The target is a PA14 domain-containing protein from Victivallales.

Target sequence: MMKRNPILVMLAVLFVAFGAAGEEKETVKVKSGALLEVWQLPKNYRWGTRPQTPAVGSIVDNGNGWSVKALADSEELASMQSARNLMLKWSGLLAVKKSGEWKFSIVGPTRGNYSILLLVDGKELAKIVFEKRGQEFTAIGKIQLKPGYHPISVYAAGKIGRLIAPSILVFEPGESQSRPLTPGELFHR

Starting binder sequence: DDDDDFDDDLEYRLEEIIINVAAYLMQEDKEYELRVKFEDDETLTITAKDDDGKIRTFRFRNGELI

Structure prediction before any mutation:
């Protein structure tokens, strides 16, 4: 049974209250998890591009990995877990407690054909376009963030559910090492 | 078409190497572009280009830096 994370919800409320010190206070209501949207990948898809059409469906992903596993909880989307070529978009809010420089990286599967994009506050911080074994392009990006909620999007295209979930690393200001970022730690409205 | 007959243990080890290099480089105050090249089934080369254009190279054989 999946636990709700009341601490993350409470911390997000506290962030809004404290992060606005010296500014007008704002109350934000959010729900745990990322919104995961799904498309069937077009035949002539150009790797690294984002969808231009409405998604075929969506579901909340509270999981600990960037995969198709959440699709099993939707009658509409469960059959897409085995699809060979998908476009996936996770979107949500990153709850930031500490002001400072945040760093992100993505690492994808070592085989297959796919692309992955990570955006924070609308800025593309990392991108992979991987075609055939022997090449991968990964970026480590950084962004200055203030306390509060920040939009974040993860796009993945290809056979993500068959071969693998991407790994996303985050390095928070003042920490000594990076850690995995998960859909379940994000929020949505 | 995808290569569906991958050795899962090998894939996991290779991904772990790339993750460890990325985590190591994230400790620095730089942005990086990483390229990964599989020289053969045992040898992996990662090149990291920083935001000044300087290139660092990490080579691994059987999971160990060489």
């Amino acid at each position: 049974m999946m636990k709700r994370n009341p601490i993350l919800v409470m911390l997000a409320v506290l962030f809004v209250a404290f992060g606005a010190a010296g500014e007008e206070k704002e109350t934000v209501k959010v729900k745990s998890g990322a919104l995961l949207e799904v498309w069937q990948l077009p035949k002539n898809y150009r790797w690294g591009t984002r969808p231009q059409t409405p998604a075929v469906g969506s579901i909340v992903d509270n999981g600990n990995g960037w995969s198709v596993k959440a699709l099993a909880d939707s009658e509409e989307l469960a059959s897409m877990q085995s699809a060979r070529n998908l476009m996936l978009k996770w979107s949500g809010l990153l709850a930031v407690k500490k002001s400072g420089e945040w760093k992100f990286s993505i690492v994808g599967p070592t085989r297959g054909n796919y692309s992955i994009l990570l955006l924070v506050d609308g800025k593309e911080l990392a991108k992979i376009v991987f075609e055939k074994r022997g090449q991968e392009f990964t970026a480590i990006g950084k962004i200055q963030l203030k306390p509060g909620y920040h939009p974040i999007s993860v796009y993945a295209a290809g056979k993500i559910g068959r071969l693998i979930a991407p790994s996303i690393l985050v390095f928070e200001p003042g920490e000594s090492q990076s850690r995995p970022l998960t859909p379940g730690e994000l929020f949505h409205r | 078409d995808d290569d569906d007959d991958f050795d899962d243990d090998l894939e996991y080890r290779l991904e772990e190497i790339i993750i460890n290099v990325a985590a190591y480089l994230m400790q620095e105050d730089k942005e990086y572009e990483l390229r990964v090249k599989f020289e053969d089934d045992e040898t992996l080369t990662i090149t990291a280009k920083d935001d000044d254009g300087k290139i660092r190279t990490f080579r691994f054989r059987n999971g160990e830096l060489i």

All structures and outcomes described here are computed predictions of the binding interface, not measurements.

The first candidate, Y32F, can be called a gain for predicted binding. In the binder's first strand, either residue packs against target I140 and shares a backbone hydrogen bond with it. Losing the hydroxyl may suit this nonpolar neighbour, but the contacts do not explain the gain, and elsewhere binder D4 loses a salt bridge to target R162. This candidate becomes the parent sequence, the best design so far, on which further changes are made.

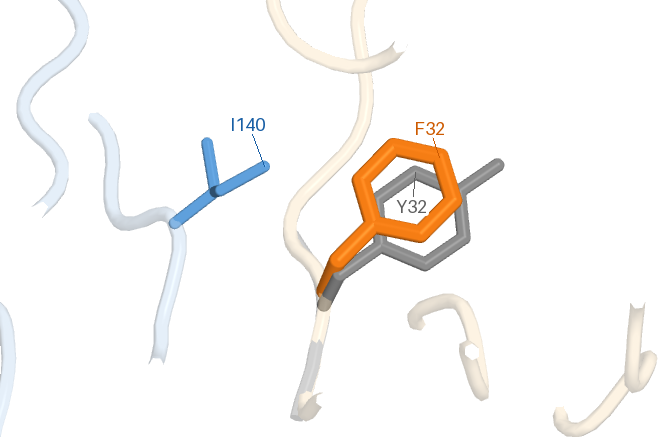
Y32F beside target I140, with the old side chain in gray, the new one in orange and the target's residues in blue. Dashes in these pictures mark polar contacts in a single prediction; the text follows the consensus of the predictions, so the two can differ.

Relative to the parent sequence, D51W is predicted to weaken the association. The binder's loop aspartate only grazes target K142, and tryptophan finds no lasting contact. The change may give up a weak electrostatic attraction while leaving a large ring without a partner, and it is discarded.

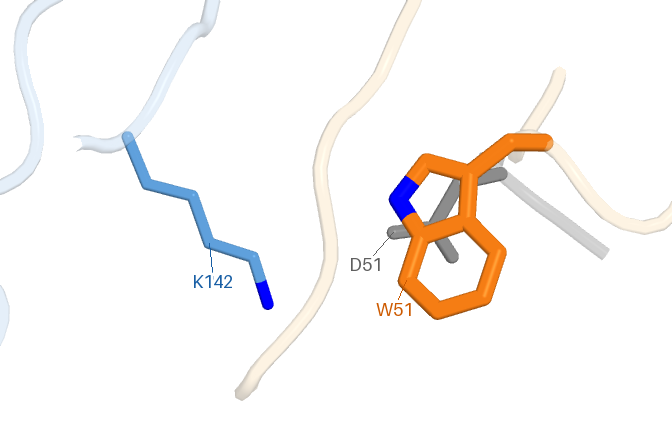
D51W, shown with target K142.

The model estimates that D5L leaves binding about the same. Binder D5 lies in the N-terminal loop, just within reach of target R111, whereas leucine makes no persistent contact. So marginal an interaction appears dispensable, and the parent sequence stands.

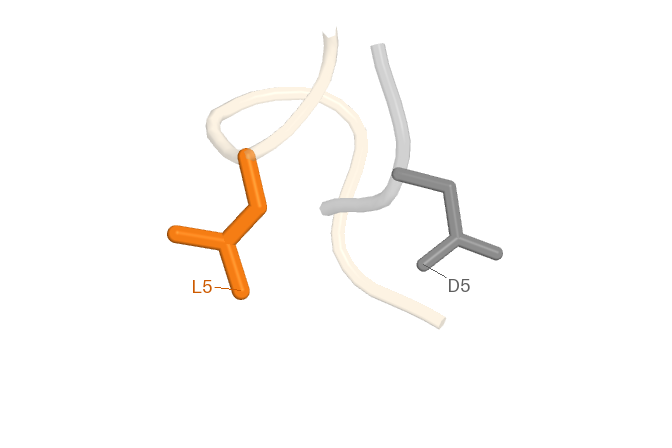
D5L, with the old binder laid onto the new pose and no target residue close enough to draw.

M26L is expected to give a far worse binder. From the first helix, binder M26 forms a backbone hydrogen bond to target K103 and nestles among target K103, F104, S105, I140, L169, V170, F171 and S178. With leucine, the binder can no longer be placed reliably on the target. Hydrophobicity alone therefore seems insufficient here, and methionine is retained.

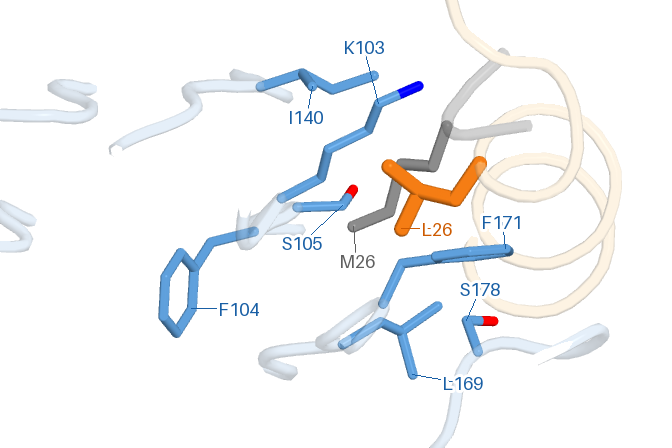
M26L among target K103, F104, S105, I140, L169, F171 and S178.

A23H can be regarded as neutral for predicted binding. The binder's helical alanine merely brushes target L169 and S178, while histidine packs against both and hydrogen-bonds to the serine. The cost of taking a polar ring out of water may offset these contacts. The change is not carried forward.

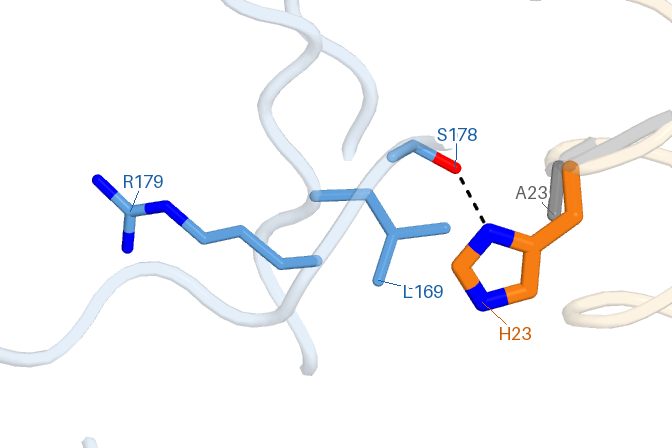
A23H with target L169, S178 and R179.

Compared with the parent sequence, I19R leaves the modelled association essentially unaltered. Binder I19, also in the first helix, rests on target V107, S167 and L169. Arginine keeps the contacts with V107 and L169 and hydrogen-bonds to S167, while binder D4 gains a salt bridge to target K159. The aliphatic stem of arginine plausibly stands in for isoleucine, but the change is not adopted.

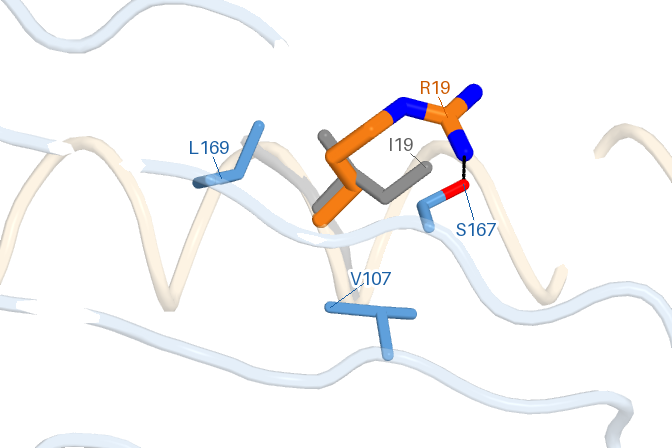
I19R against target V107, S167 and L169.

M26W is estimated to diminish binding greatly. The close fit of binder M26 between target K103, I140, F171 and their neighbours gives way to an uncertain placement of the binder. The rigid indole may be too large for this site, and the candidate is rejected.

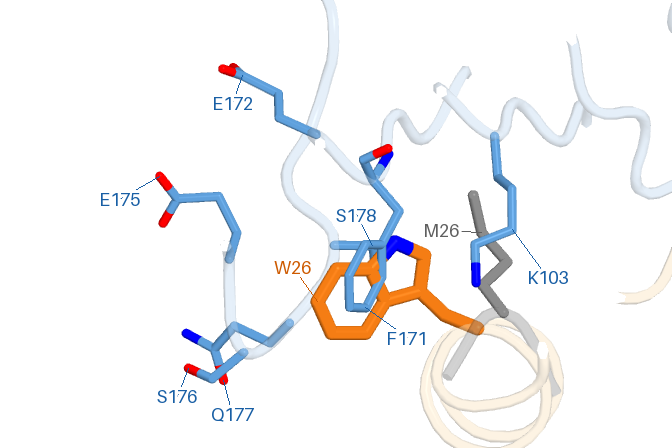
M26W laid onto the earlier design's pose, with target residues including K103, F171, E175 and S178.

The prediction for M26I is a far poorer binder. Isoleucine is close to methionine in size, yet it yields no dependable complex in which the contacts around target F104 and L169 could be compared. Branching next to the backbone may deny it the reach of methionine's flexible chain. The parent sequence is kept.

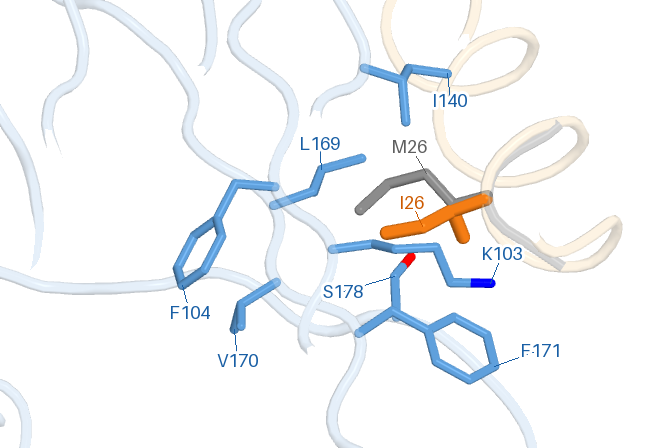
M26I laid onto the earlier design's pose, with target K103, F104, I140, L169, V170, F171 and S178.

M26T counts as a large loss for predicted binding. Threonine is short, branched and polar, so it is unlikely to fill the space that binder M26 occupies beside target I140 and F171, and the binding mode again becomes uncertain. This change is also dropped. Together, the replacements suggest that the site needs a long, unbranched, adaptable nonpolar side chain.

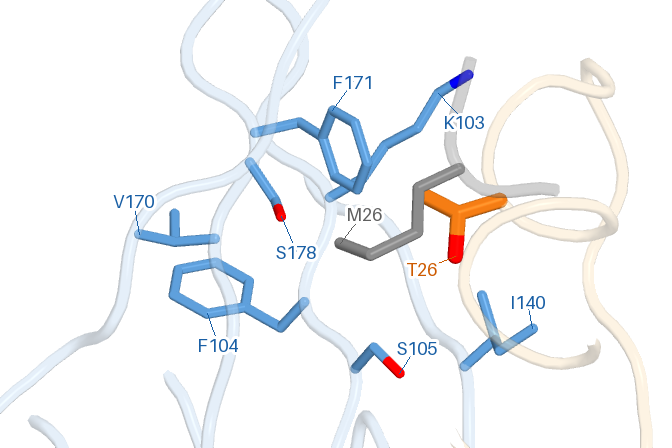
M26T among target K103, F104, S105, I140, V170, F171 and S178.

Relative to the parent sequence, L34S sharply weakens the computed association. Binder L34, in the first strand, shares a backbone hydrogen bond with target T138. Serine loses that bond and only skims target E136, F137 and T138, and new contacts between binder E11 and target T110 do not compensate. Since serine has the same backbone groups, the leucine side chain probably helps hold the strand in position for pairing. Leucine stays.

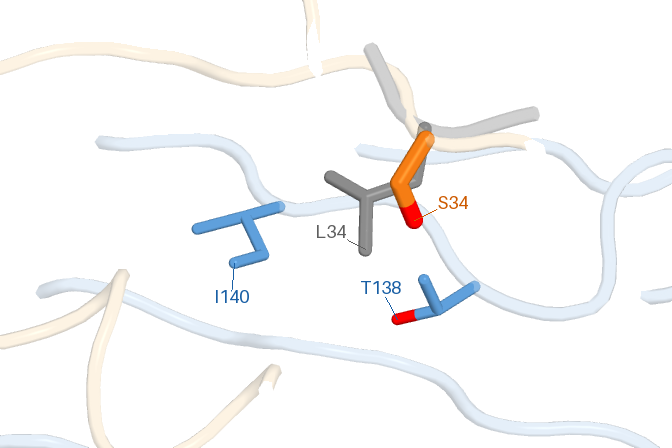
L34S beside target T138 and I140.

The model estimates that A22I boosts binding greatly. Binder A22, in the first helix, scarcely reaches target S105, I140 and L169, whereas isoleucine packs against I140 and L169. It probably fills a gap over the hydrophobic surface that binder M26 also uses, one helical turn away. Elsewhere, binder F38 gains a backbone hydrogen bond with target G134 and exchanges contact with target R133 for Q135, while binder M26 loses contact with target S178. Y32F/A22I becomes the parent sequence.

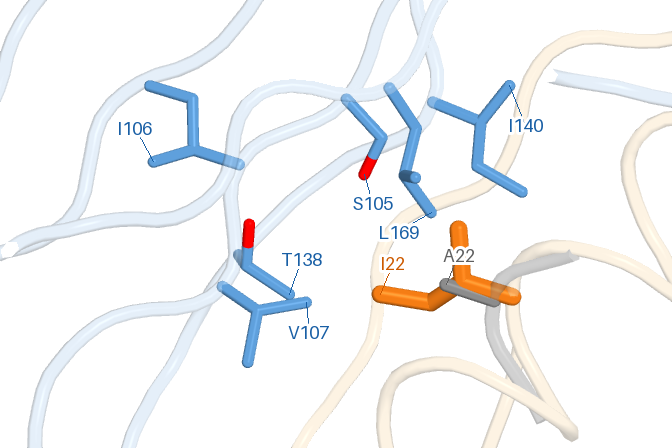
A22I with target S105, I106, V107, T138, I140 and L169.

D41A is predicted to be a neutral change. Neither aspartate nor alanine maintains contact with the target from this binder loop, so there is presumably little at the interface to gain or lose. The parent sequence is unchanged.

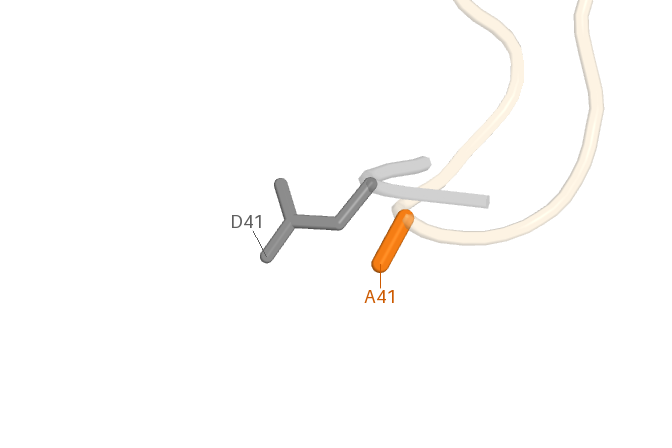
D41A, with no target residue close enough to draw.

F32L can be called a loss for predicted binding. Like phenylalanine, leucine in the binder's strand packs against target I140 and keeps the backbone hydrogen bond. However, binder E31 loses its packing against target G141, as does binder F38 against target Q135, although binder E11 gains contact with target T110. A nonpolar aromatic ring may seat the strand better than either leucine or the more polar tyrosine, and phenylalanine is retained.

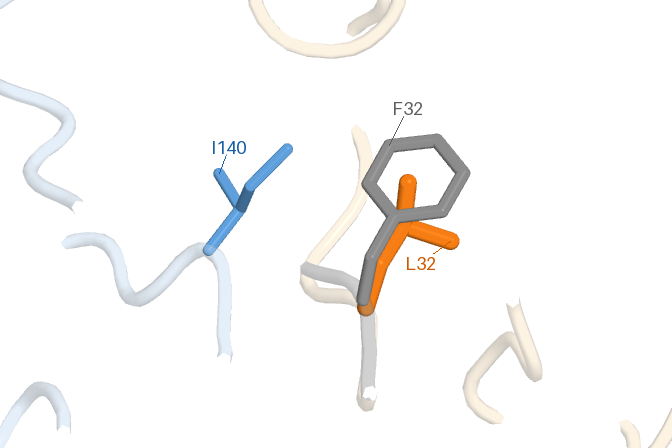
F32L beside target I140.

Tested again on the current parent sequence, I19R does not appreciably alter the predicted association. Binder I19 now contacts target V107 and L169; arginine keeps the former, loses the latter and hydrogen-bonds to target S167. Binder M26 and Q27 also pick up contacts with target S178 and F171, respectively. The exchange appears to balance out, and isoleucine remains.

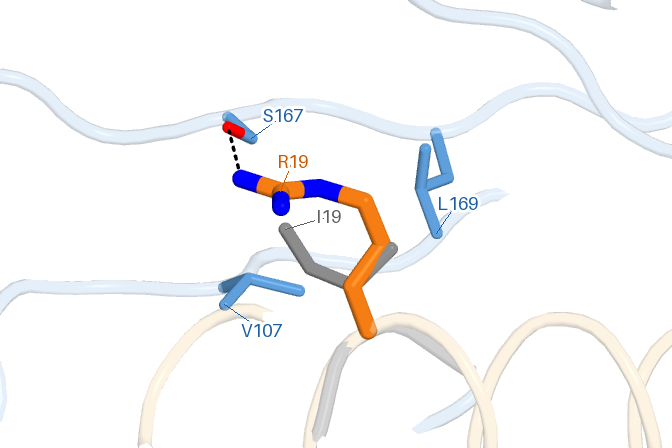
I19R, shown with target V107, S167 and L169.

E11H is estimated to leave binding much as it is. Binder E11, in the first helix, lies against target R111, while histidine packs against and hydrogen-bonds to both target T110 and R111. Hydrogen bonds to this loop may do little more than replace those made with water. The change is not kept.

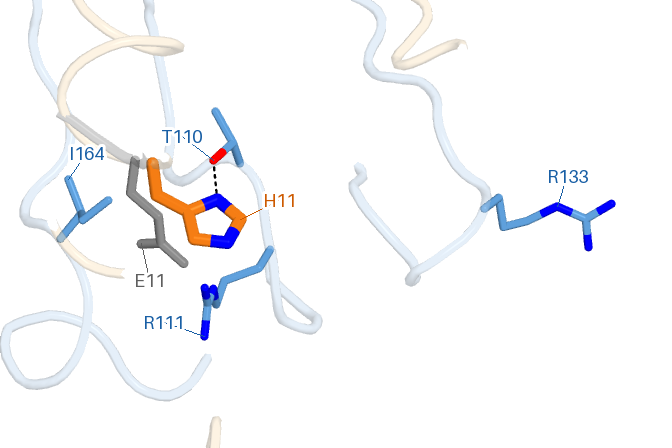
E11H with target T110, R111, R133 and I164.

E31A is expected to be neutral for binding. In the loop before the first strand, binder E31 contacts target G141 and K142 and hydrogen-bonds to the K142 backbone; alanine keeps only the packing against K142. Meanwhile, binder D29 switches its salt bridge from target K142 to K103, and binder Q27 gains contact with target F171 and a hydrogen bond to the backbone of target S176. These adjustments may make up for the loss, and the parent sequence stands.

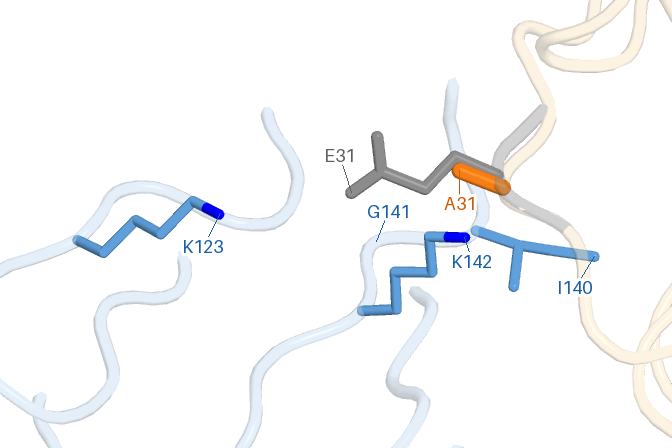
E31A with target K123, I140, G141 and K142.

F6L can be considered neutral for modelled binding. Binder F6, in the N-terminal loop, leans on target R111, and leucine holds no stable contact. Binder D7 instead forms a salt bridge with that arginine, and binder K37 meets target Q135. One loop contact seems able to replace another, and the change is not adopted.

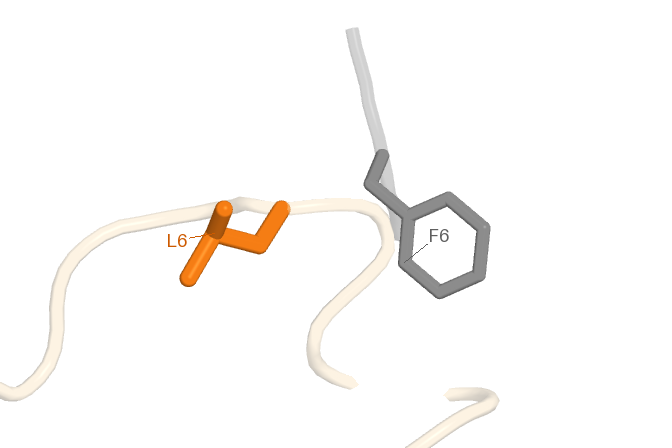
F6L, with the old binder laid onto the new pose and no target residue near enough to draw.

The best design overall is Y32F/A22I, which has a confidently modelled interface and is predicted to bind far better than the starting design.

Final binder sequence: DDDDDFDDDLEYRLEEIIINVIAYLMQEDKEFELRVKFEDDETLTITAKDDDGKIRTFRFRNGELI

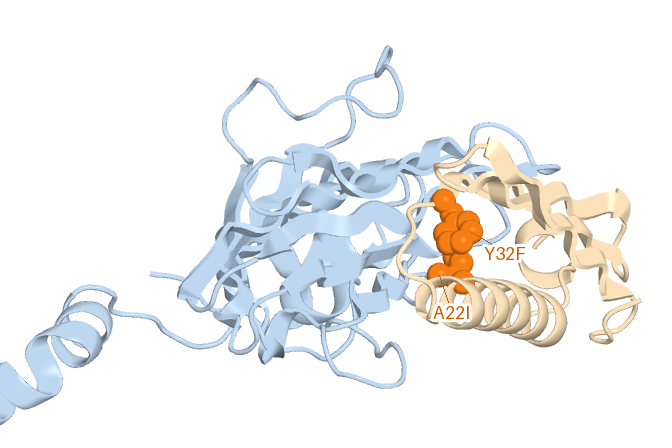
The whole final complex, with the target in pale blue, the binder in pale orange and the side chains changed by Y32F/A22I as orange spheres.

The predictions favor a binder that covers the target's nonpolar surface at V107, I140 and L169 with a helix, while pairing a strand with the target backbone from G134 to I140. On the helix, they favor methionine at position 26 and a substantial hydrophobic side chain such as isoleucine at 22. Binder I18 and I19 cover target V107, with arginine tolerated at 19. On the strand, they favor phenylalanine at 32 and leucine at 34, with binder V36 and F38 continuing the backbone pairing.

The changes to avoid are branched or bulky replacements for binder M26, a small polar residue at 34, loss of the aromatic ring at 32 and tryptophan at 51. Added hydrogen bonds from binder positions 11, 19 and 23 bring no clear predicted benefit, nor do the loop changes tried at 5, 6, 31 and 41. On this target, the predictions reward well-fitted nonpolar packing around I140 and L169 more than additional polar contacts.